Side-chain preferences of an antibody Fv modelled against a SpoIIAA-like protein

The starting design is an antibody Fv that sits against a largely helical surface of a SpoIIAA-like protein from Actinomycetes, with VH over a hydrophobic patch and VL over a more polar one. Nothing here was measured, and all structures and binding effects are computed. Residues are numbered sequentially along each chain; binder positions are marked VH or VL, and unmarked residues belong to the target.

Target sequence: MLATLPDAPANVLAFRAVGSVHADDYRTVLDPAIDRVIADGGTVNLALVFGDDFDGYSFGALWQDARLESKPATSWGRIALITDHTAVAEIIHAIAFLFPCELQIFRTSAKDKAMTWASRAPERPTRTDAAP

Starting design: VH: EVQLQQSGPELVQPGASVKISCKTSGYTSRRYIIHWVKQSHGKSLEWIGGIIAVIDFTSYKQSFKDKATLTVDKSSSTAYMELNSLTSEDSAVYYCATNNLDYWGQGTLVTVSA VL: DILLTQSPAILSVSPGERVSFSCRASQSVRSELHWFQQRINGSPRLLIEYASTLQSGIPSRFSGSGSGTDFTLTINSVESEDIADYYCQQDGGTVLTFGSGTKLEIK

The two are predicted to dock like this:
């Protein structure tokens, strides 16, 4: 499931992955939270924590892409992924070019640094001229 | 509109291999997620495995890990499944499907002669 | 793997009748259960995703309900074109699984 992290900066949507993460967690928790930020005219800054209480993805969560690509590309700020899981980090690095925004991976020991980084304006425009 | 076109029926001998193709047209989004599903006569549908083409990620149901090999040719938008060491238990219709199984190929009948 | 049990194996009804298909999961799949139709010699066709969300182009006589372990597909007034096998499918576990299917027959 995706649990809200209560001590995140006010302009950062912060969640912790606890146990198994399902497609339904994206649909009922993440999507509505993103839509509220967009409706308020804000920038979507996202922080996702995959700690030692993360057991993996359901099939639907892993294989079914969330409706994130339907969000306006200009709505995205920064995405911080906070994990010590090497497999998660490698998968995210492989797909990072698909995101229209800055995405960075942090270790769990750097969680506060990750939250601060995610709360700041991107150094580059949100255009996807990405050549990694 | 997304369309999936599979290769035609196969009649093969035990111990042989077969390679089934699945060509997509329209678009399957930027990710090219293709699943493969088996349907034996008188039995339900069984997920074999899938591929996320953009990152060359494959995963298999445990029972198919030594049976099936999934590949994709991105330049032709064609996914492939190779089945090896065929037995009569492999005789089935095989489907490819996209994403959340929203679009399906027409199926490929594989018959392993006894 | 999460086992999906569909009952009965065969439903035989008259045109215009209301029919319900049952699917039970061996563990909770929350709302991550989907319904498919397969006509004879046809490919599976997605009808309903996430227990109750009707797919575009599917007639409104189809509906779905349930959560957790018990799920129902309903056809409010059966038509002859609804002769098919119906499967439930879950992706709430680590492996995608299908139910055994229920065959709908018209009288």
């Amino acid at each position: 499931m995706l649990a809200t992290l209560p001590d995140a900066p006010a302009n950062v949507l912060a969640f912790r992955a606890v146990g198994s993460v399902h497609a339904d967690d994206y649909r009922t928790v993440l999507d509505p939270a993103i839509d509220r930020v967009i409706a308020d005219g804000g920038t979507v800054n996202l922080a996702l924590v995959f700690g030692d209480d993360f057991d993996g993805y359901s099939f639907g969560a892993l294989w079914q892409d969330a409706r994130l690509e339907s969000k306006p590309a200009t709505s995205w700020g920064r995405i911080a992924l906070i994990t010590d899981h090497t497999a998660v980090a490698e998968i995210i690095h492989a797909i990072a070019f698909l995101f229209p925004c800055e995405l960075q991976i942090f270790r769990t020991s750097a969680k506060d640094k990750a939250m601060t980084w995610a709360s700041r304006a991107p150094e580059r425009p949100t255009r996807t001229d990405a050549a990694p | 509109e997304v369309q999936l076109q599979q290769s035609g029926p196969e009649l093969v001998q035990p111990g042989a291999s077969v390679k089934i193709s699945c060509k997509t047209s329209g678009y399957t989004s930027r990710r090219y997620i293709i699943h493969w599903v088996k349907q034996s006569h008188g039995k339900s549908l069984e997920w074999i495995g899938g591929i996320i083409a953009v990152i060359d990620f494959t995963s298999y149901k445990q029972s198919f890990k030594d049976k099936a090999t999934l590949t994709v040719d991105k330049s032709s938008s064609t996914a492939y499944m190779e089945l090896n060491s065929l037995t009569s238990e492999d005789s089935a219709v095989y489907y490819c499907a996209t994403n959340n199984l929203d679009y399906w190929g027409q199926g490929t009948l594989v018959t392993v002669s006894a | 793997d999460i086992l999906l049990t569909q009952s009965p194996a065969i439903l035989s009804v008259s045109p215009g009748e209301r029919v319900s298909f049952s699917c039970r999961a061996s563990q909770s799949v929350r709302s991550e259960l989907h319904w498919f139709q397969q006509r004879i010699n046809g490919s599976p066709r997605l009808l309903i995703e996430y227990a109750s969300t009707l797919q575009s182009g599917i007639p409104s006589r189809f509906s779905g309900s349930g959560s957790g372990t018990d799920f129902t597909l309903t056809i409010n007034s059966v038509e002859s074109e609804d002769i098919a096998d119906y499967y439930c499918q879950q992706d709430g576990g680590t492996v995608l699984t299908f139910g055994s299917g229920t065959k709908l027959e018209i009288k």

VH I33, H35, W47, I52, F57 and S59 gather around W63 and, in some cases, F59, while VH V54 and I55 reach I95, F97 and L98. VH R31 forms a salt bridge with D65. On the polar side, VL R30 pairs with D24 and D25, and VL Y50 lies against A23 and R27 while hydrogen bonding to Q64. Each variant is built on, and compared with, the incumbent, the best design up to that point.

The predicted binding call for VL T53E + VL G92Y is a gain. In CDR-L2, threonine has no steady contact, whereas the longer, negatively charged glutamate forms a salt bridge with R27. In CDR-L3, tyrosine keeps glycine's backbone hydrogen bond to H22 and adds packing and further hydrogen bonding to that histidine. VH contacts also redistribute around F59 and W63. Either substitution could account for the gain, and both pass into the new incumbent.

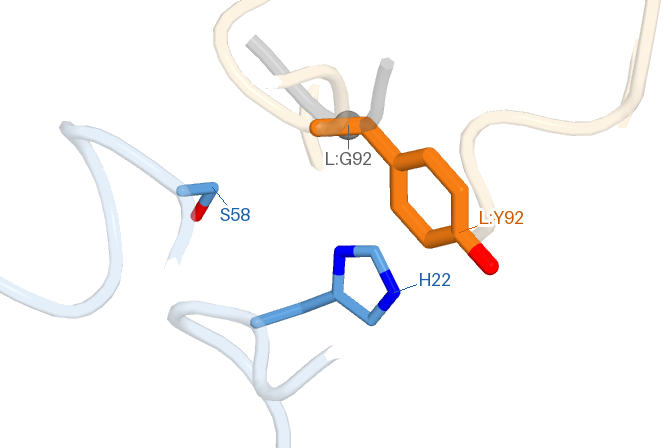
VL G92Y near H22 and S58, with the old side chain in gray, the new one in orange and target residues in blue. The close-ups each come from a single predicted structure, whose polar contacts are dashed; only those that persist from model to model count as bonds in the text.

What VH R31S + VH N100L does, in the model, is reduce binding. In CDR-H1, VH R31, which now packs on L98, gives way to a serine that hydrogen bonds to E69 and the A66 backbone. In CDR-H3, leucine packs on W63 as asparagine did. The new hydrogen bonds may not compensate for losing a long, positive side chain near an acidic surface.

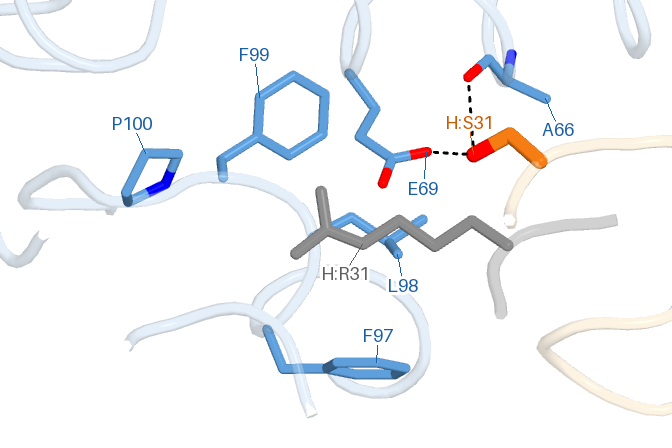
VH R31S with A66, E69 and L98.

For the VL Y50L + VL D91L variant, predicted binding deteriorates sharply. Leucine in CDR-L2 only grazes R27, giving up tyrosine's packing and its hydrogen bond to Q64. In CDR-L3, VL D91 has a backbone hydrogen bond to S58 and packs on G60, but leucine scarcely reaches either. VL S31 also loses its hydrogen bonds to D24, suggesting that the polar side loosens more widely.

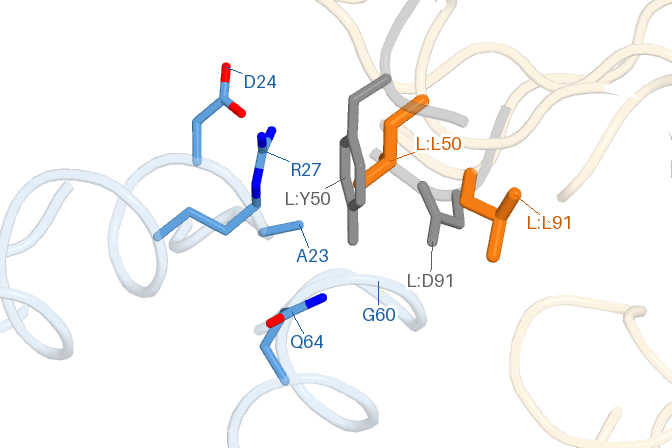
VL D91L and VL Y50L with A23, D24, R27, G60 and Q64.

In terms of modelled binding, VH S29F + VL Y50N is a large step backward from the incumbent. Phenylalanine in CDR-H1 forfeits serine's hydrogen bond to E69 and finds no steady partner. Asparagine still packs on R27 but loses A23 and Q64, and VL S31 again releases D24. Since leucine and asparagine both fall short, VL position 50 probably needs tyrosine's combination of a broad ring and a distant hydroxyl.

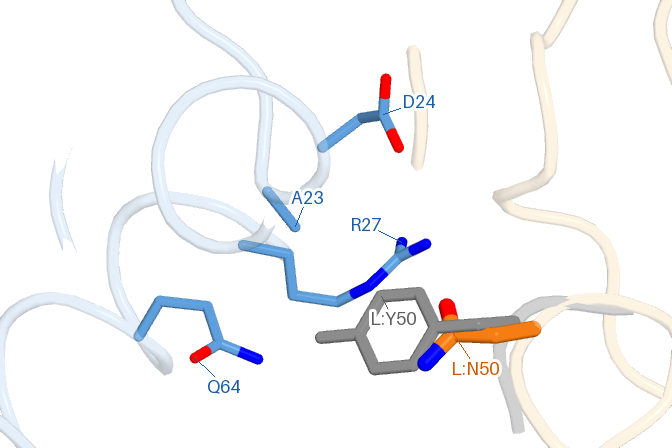
VL Y50N with A23, D24, R27 and Q64.

The predicted affinity of the VH R31M + VH H35K variant comes out behind the incumbent's. Methionine trades arginine's L98 contact for packing on D65 and a backbone hydrogen bond to E69. Lysine, in CDR-H1, keeps histidine's contact with F59 and adds W63. Despite some new contacts nearby, VH I33 and S59 lose F59, and VH N100 loses W63. A charge within this aromatic cluster may be costly, as may the removal of arginine.

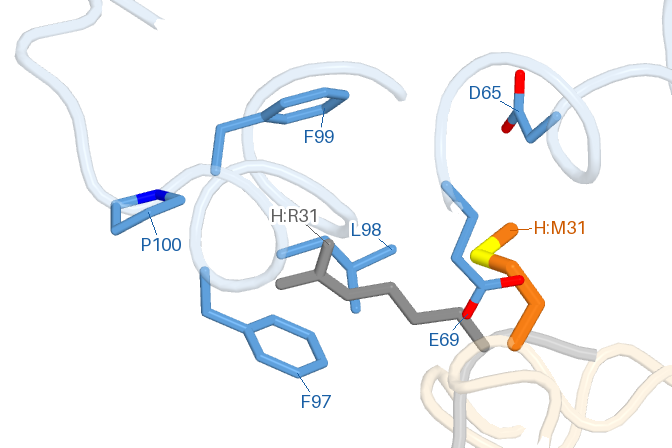
VH R31M with D65, E69 and L98.

The computed binding call for VH I55R + VL E53Y is a loss. Arginine in CDR-H2 extends isoleucine's packing from A94 to I95, but brings a charge to a nonpolar patch. Tyrosine makes only glancing contact with R27, so the salt bridge disappears. That lost pairing is a plausible cause, although the two effects are not separated.

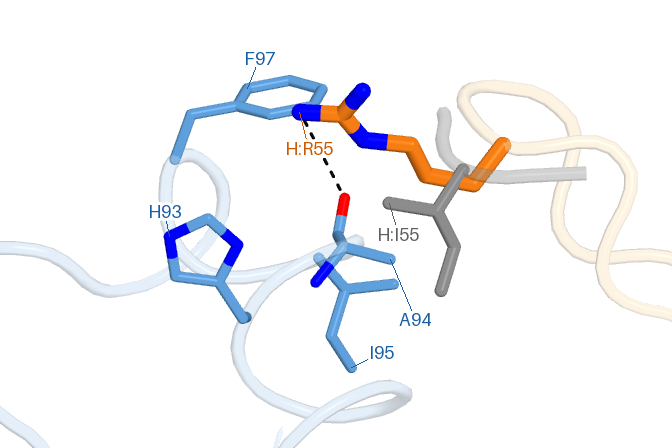
VH I55R with A94 and I95.

What VH R31L + VH N99T is expected to do is reduce binding. Leucine retains L98 and adds A66, while threonine in CDR-H3 packs on W63 as asparagine did. VH V54 gains F97 and VH S59 loses F59. These modest exchanges do not clearly explain the result, though arginine's charge is again absent.

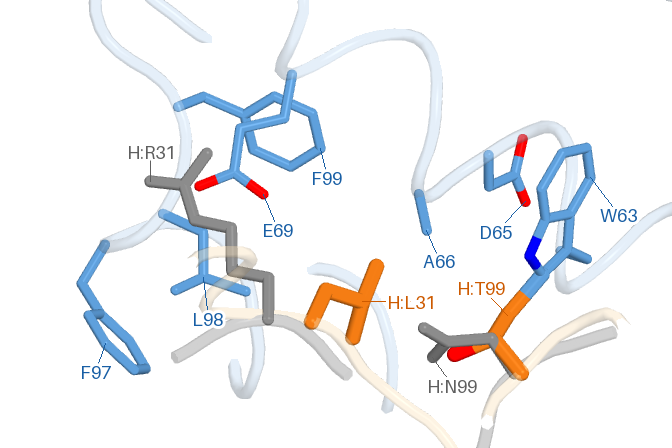
VH R31L and VH N99T with W63, A66, E69 and L98.

For the VL E53D + VL G93S variant, binding probably persists about unchanged. The shorter aspartate preserves the salt bridge to R27, and VL S31 gains a hydrogen bond to that arginine. Serine in CDR-L3, like glycine, only brushes S58 and F59. Charge appears to matter more than length at VL position 53. Neither substitution is carried forward.

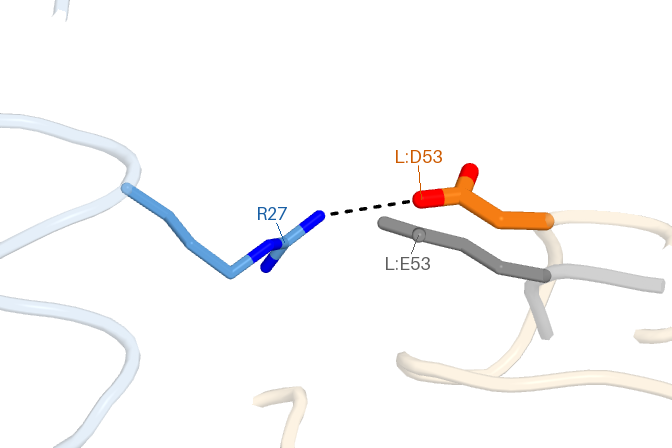
VL E53D with R27.

In terms of predicted binding, VH R31F + VH N100W falls far behind the incumbent. Phenylalanine keeps L98 and adds A66 and E69, but tryptophan packs on R67 instead of W63. VH I33 loses F59, and both VL S31 and VL Y92 lose hydrogen bonding. The large rings may disturb the fit across both chains.

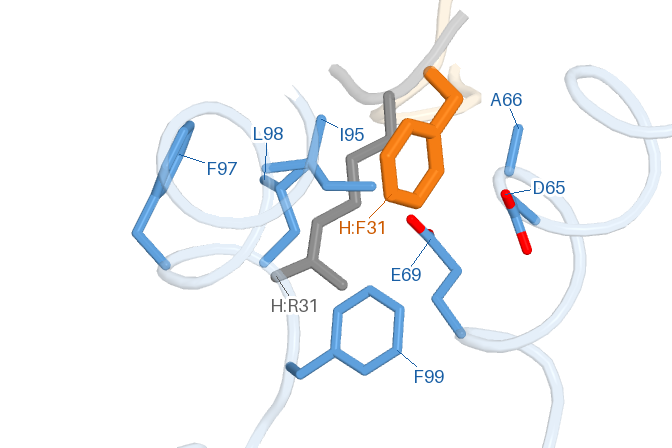
VH R31F with A66, E69 and L98.

The modelled affinity of the VH R31I + VL Y92T variant comes out far behind. Isoleucine packs on A66 and L98, much as leucine did. Threonine keeps only the backbone hydrogen bond to H22, losing tyrosine's packing and additional bonding, although VL G93 gains a backbone hydrogen bond to F59. The drop exceeds that of the variant carrying VH R31L, which suggests that the tyrosine matters.

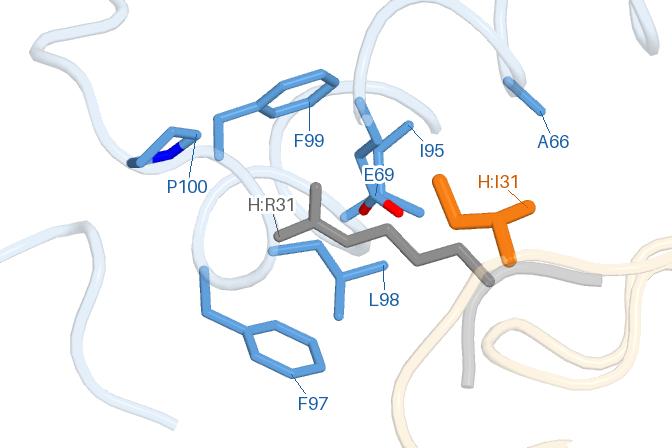
VH R31I with A66, E69 and L98.

The predicted binding call for VL D91E + VL Y92V is a large loss. Glutamate packs on F59 and G60, with its backbone hydrogen bond going to G60 rather than S58. Valine is left with only marginal contact to H22, and the pose shifts. VH gains some W63 contacts, but VH N100 loses W63 and VH I33 loses F59. This again suggests that a small, branched residue cannot stand in for VL Y92, though the longer acid may contribute.

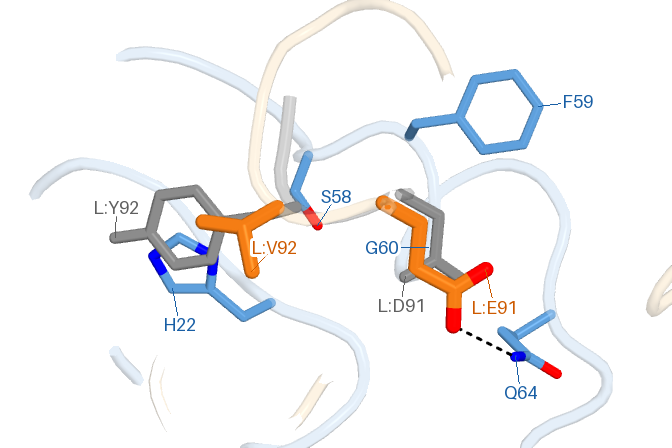
VL D91E and VL Y92V with H22, S58, F59 and G60.

What VH S29I + VH I52Y does, by prediction, is boost binding. Isoleucine at VH position 29 gives up the hydrogen bond to E69 and has no steady contact. In CDR-H2, tyrosine packs on L62, which the original isoleucine hardly reaches. Its neighbours engage too: VH V54 with I95, VH I55 with I91 and VH F57 with F59, while VL D91 loses G60. Better filling of the hydrophobic patch is the likelier explanation, although tyrosine is not tested alone. Both substitutions join the incumbent.

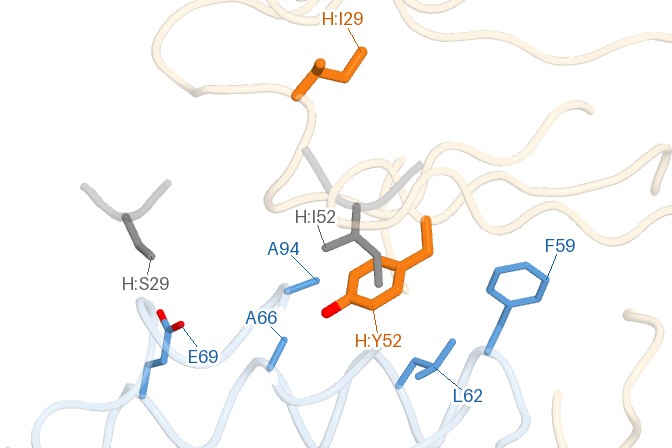
VH I52Y and VH S29I with F59, L62, A66 and E69.

For the VH Y32L + VL T94D variant, predicted binding stays about the same. Neither residue at VH position 32, in CDR-H1, contacts the target steadily, and aspartate in CDR-L3 skims F59 as threonine does. The result fits their peripheral locations, and the incumbent is retained.

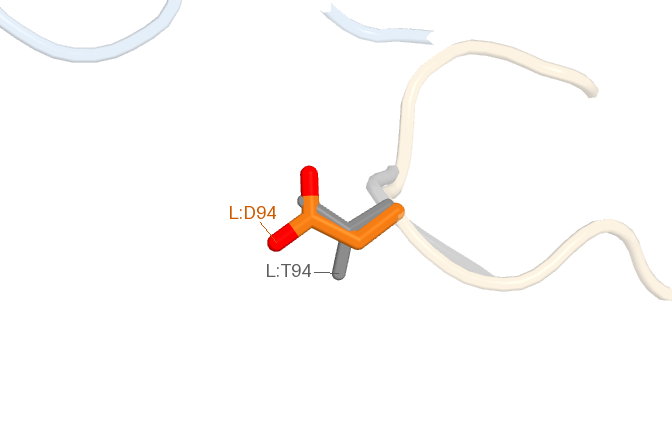
VL T94D, with no target residue close enough to be drawn.

In terms of expected binding, VH I33K + VH F57Q is a large step backward. In the incumbent, VH I33 in CDR-H1 packs on F59, L62 and W63, and VH F57 in CDR-H2 on F59 and L62. The variant cannot be placed reliably on the target, so its contacts are unknown. Putting charged and polar groups into the hydrophobic centre probably undermines the interface.

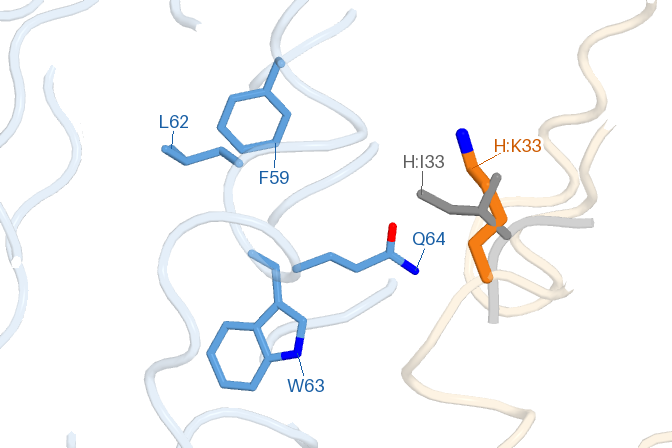
VH I33K with F59, L62 and W63.

The computed affinity of the VH R30T + VL T94N variant comes out far behind the incumbent's. Neither arginine nor threonine at this CDR-H1 position has a steady contact, and asparagine only brushes Y57, S58 and F59. The contacts do not explain the loss, particularly as aspartate was tolerated at VL position 94.

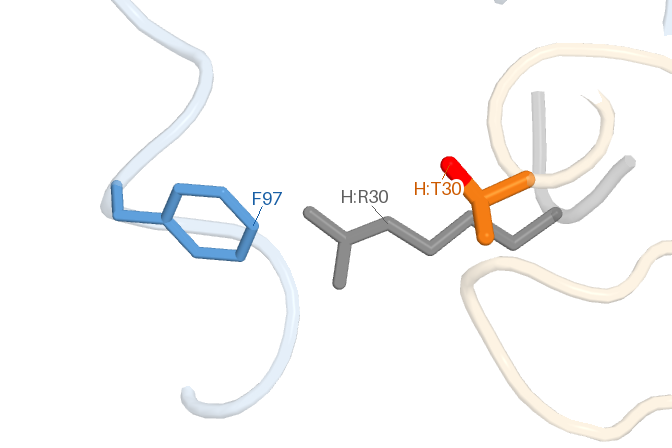
VH R30T near F97.

The predicted binding call for VH G50M + VL V29H is a large loss. The original glycine in CDR-H2 lies just within reach of F59, and the valine in CDR-L1 just within reach of D24. No dependable pose emerges for the variant. The larger side chains may crowd the interface or distort their loops, but this remains conjecture.

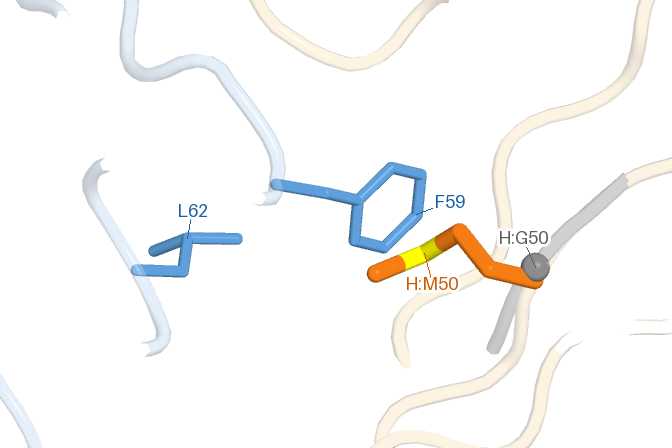
VH G50M near F59 and L62, with the variant laid onto the earlier design's pose.

The best design overall carries VH S29I + VH I52Y + VL T53E + VL G92Y. It is predicted to bind far better than the start, and its interface is modelled with confidence.

Final design: VH: EVQLQQSGPELVQPGASVKISCKTSGYTIRRYIIHWVKQSHGKSLEWIGGIYAVIDFTSYKQSFKDKATLTVDKSSSTAYMELNSLTSEDSAVYYCATNNLDYWGQGTLVTVSA VL: DILLTQSPAILSVSPGERVSFSCRASQSVRSELHWFQQRINGSPRLLIEYASELQSGIPSRFSGSGSGTDFTLTINSVESEDIADYYCQQDYGTVLTFGSGTKLEIK

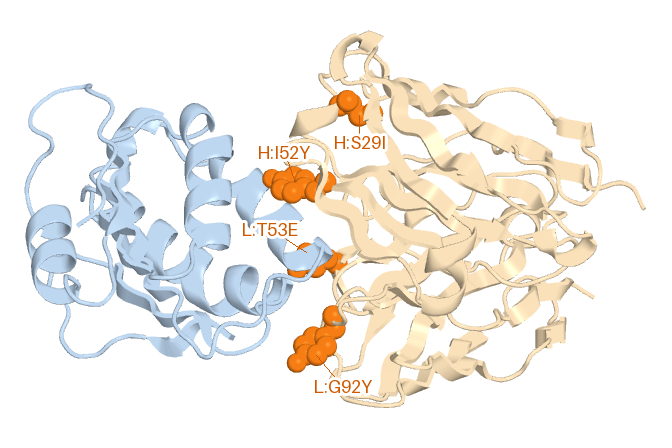
The final complex, with the target in pale blue, the binder in pale orange and side chains that differ from the start as orange spheres.

Because the substitutions came in pairs, preferences at single positions remain inferences. Over F59, L62 and W63, the predictions favor hydrophobic and aromatic side chains: VH I33, Y52 and F57, supported by VH H35 and W47 and VL L96, with the modestly sized VH N99 and N100 against W63. Nonpolar VH V54 and I55 cover I95 and I91. At the edge they favor VH R31, which in the final model pairs with E69 and packs on L98; every variant replacing it fares worse.

On the polar side, the predictions favor an acid at VL position 53 opposite R27, tyrosine at VL 50 to span A23, R27 and Q64, and tyrosine at VL 92 against H22. VL R30, S31 and E32 hold the stretch from H22 to D25, and VL D91 is best retained. The predictions weigh against new charges in the hydrophobic patch, smaller replacements for either VL tyrosine and, more tentatively, added bulk at VH 50, VH 100 or VL 29.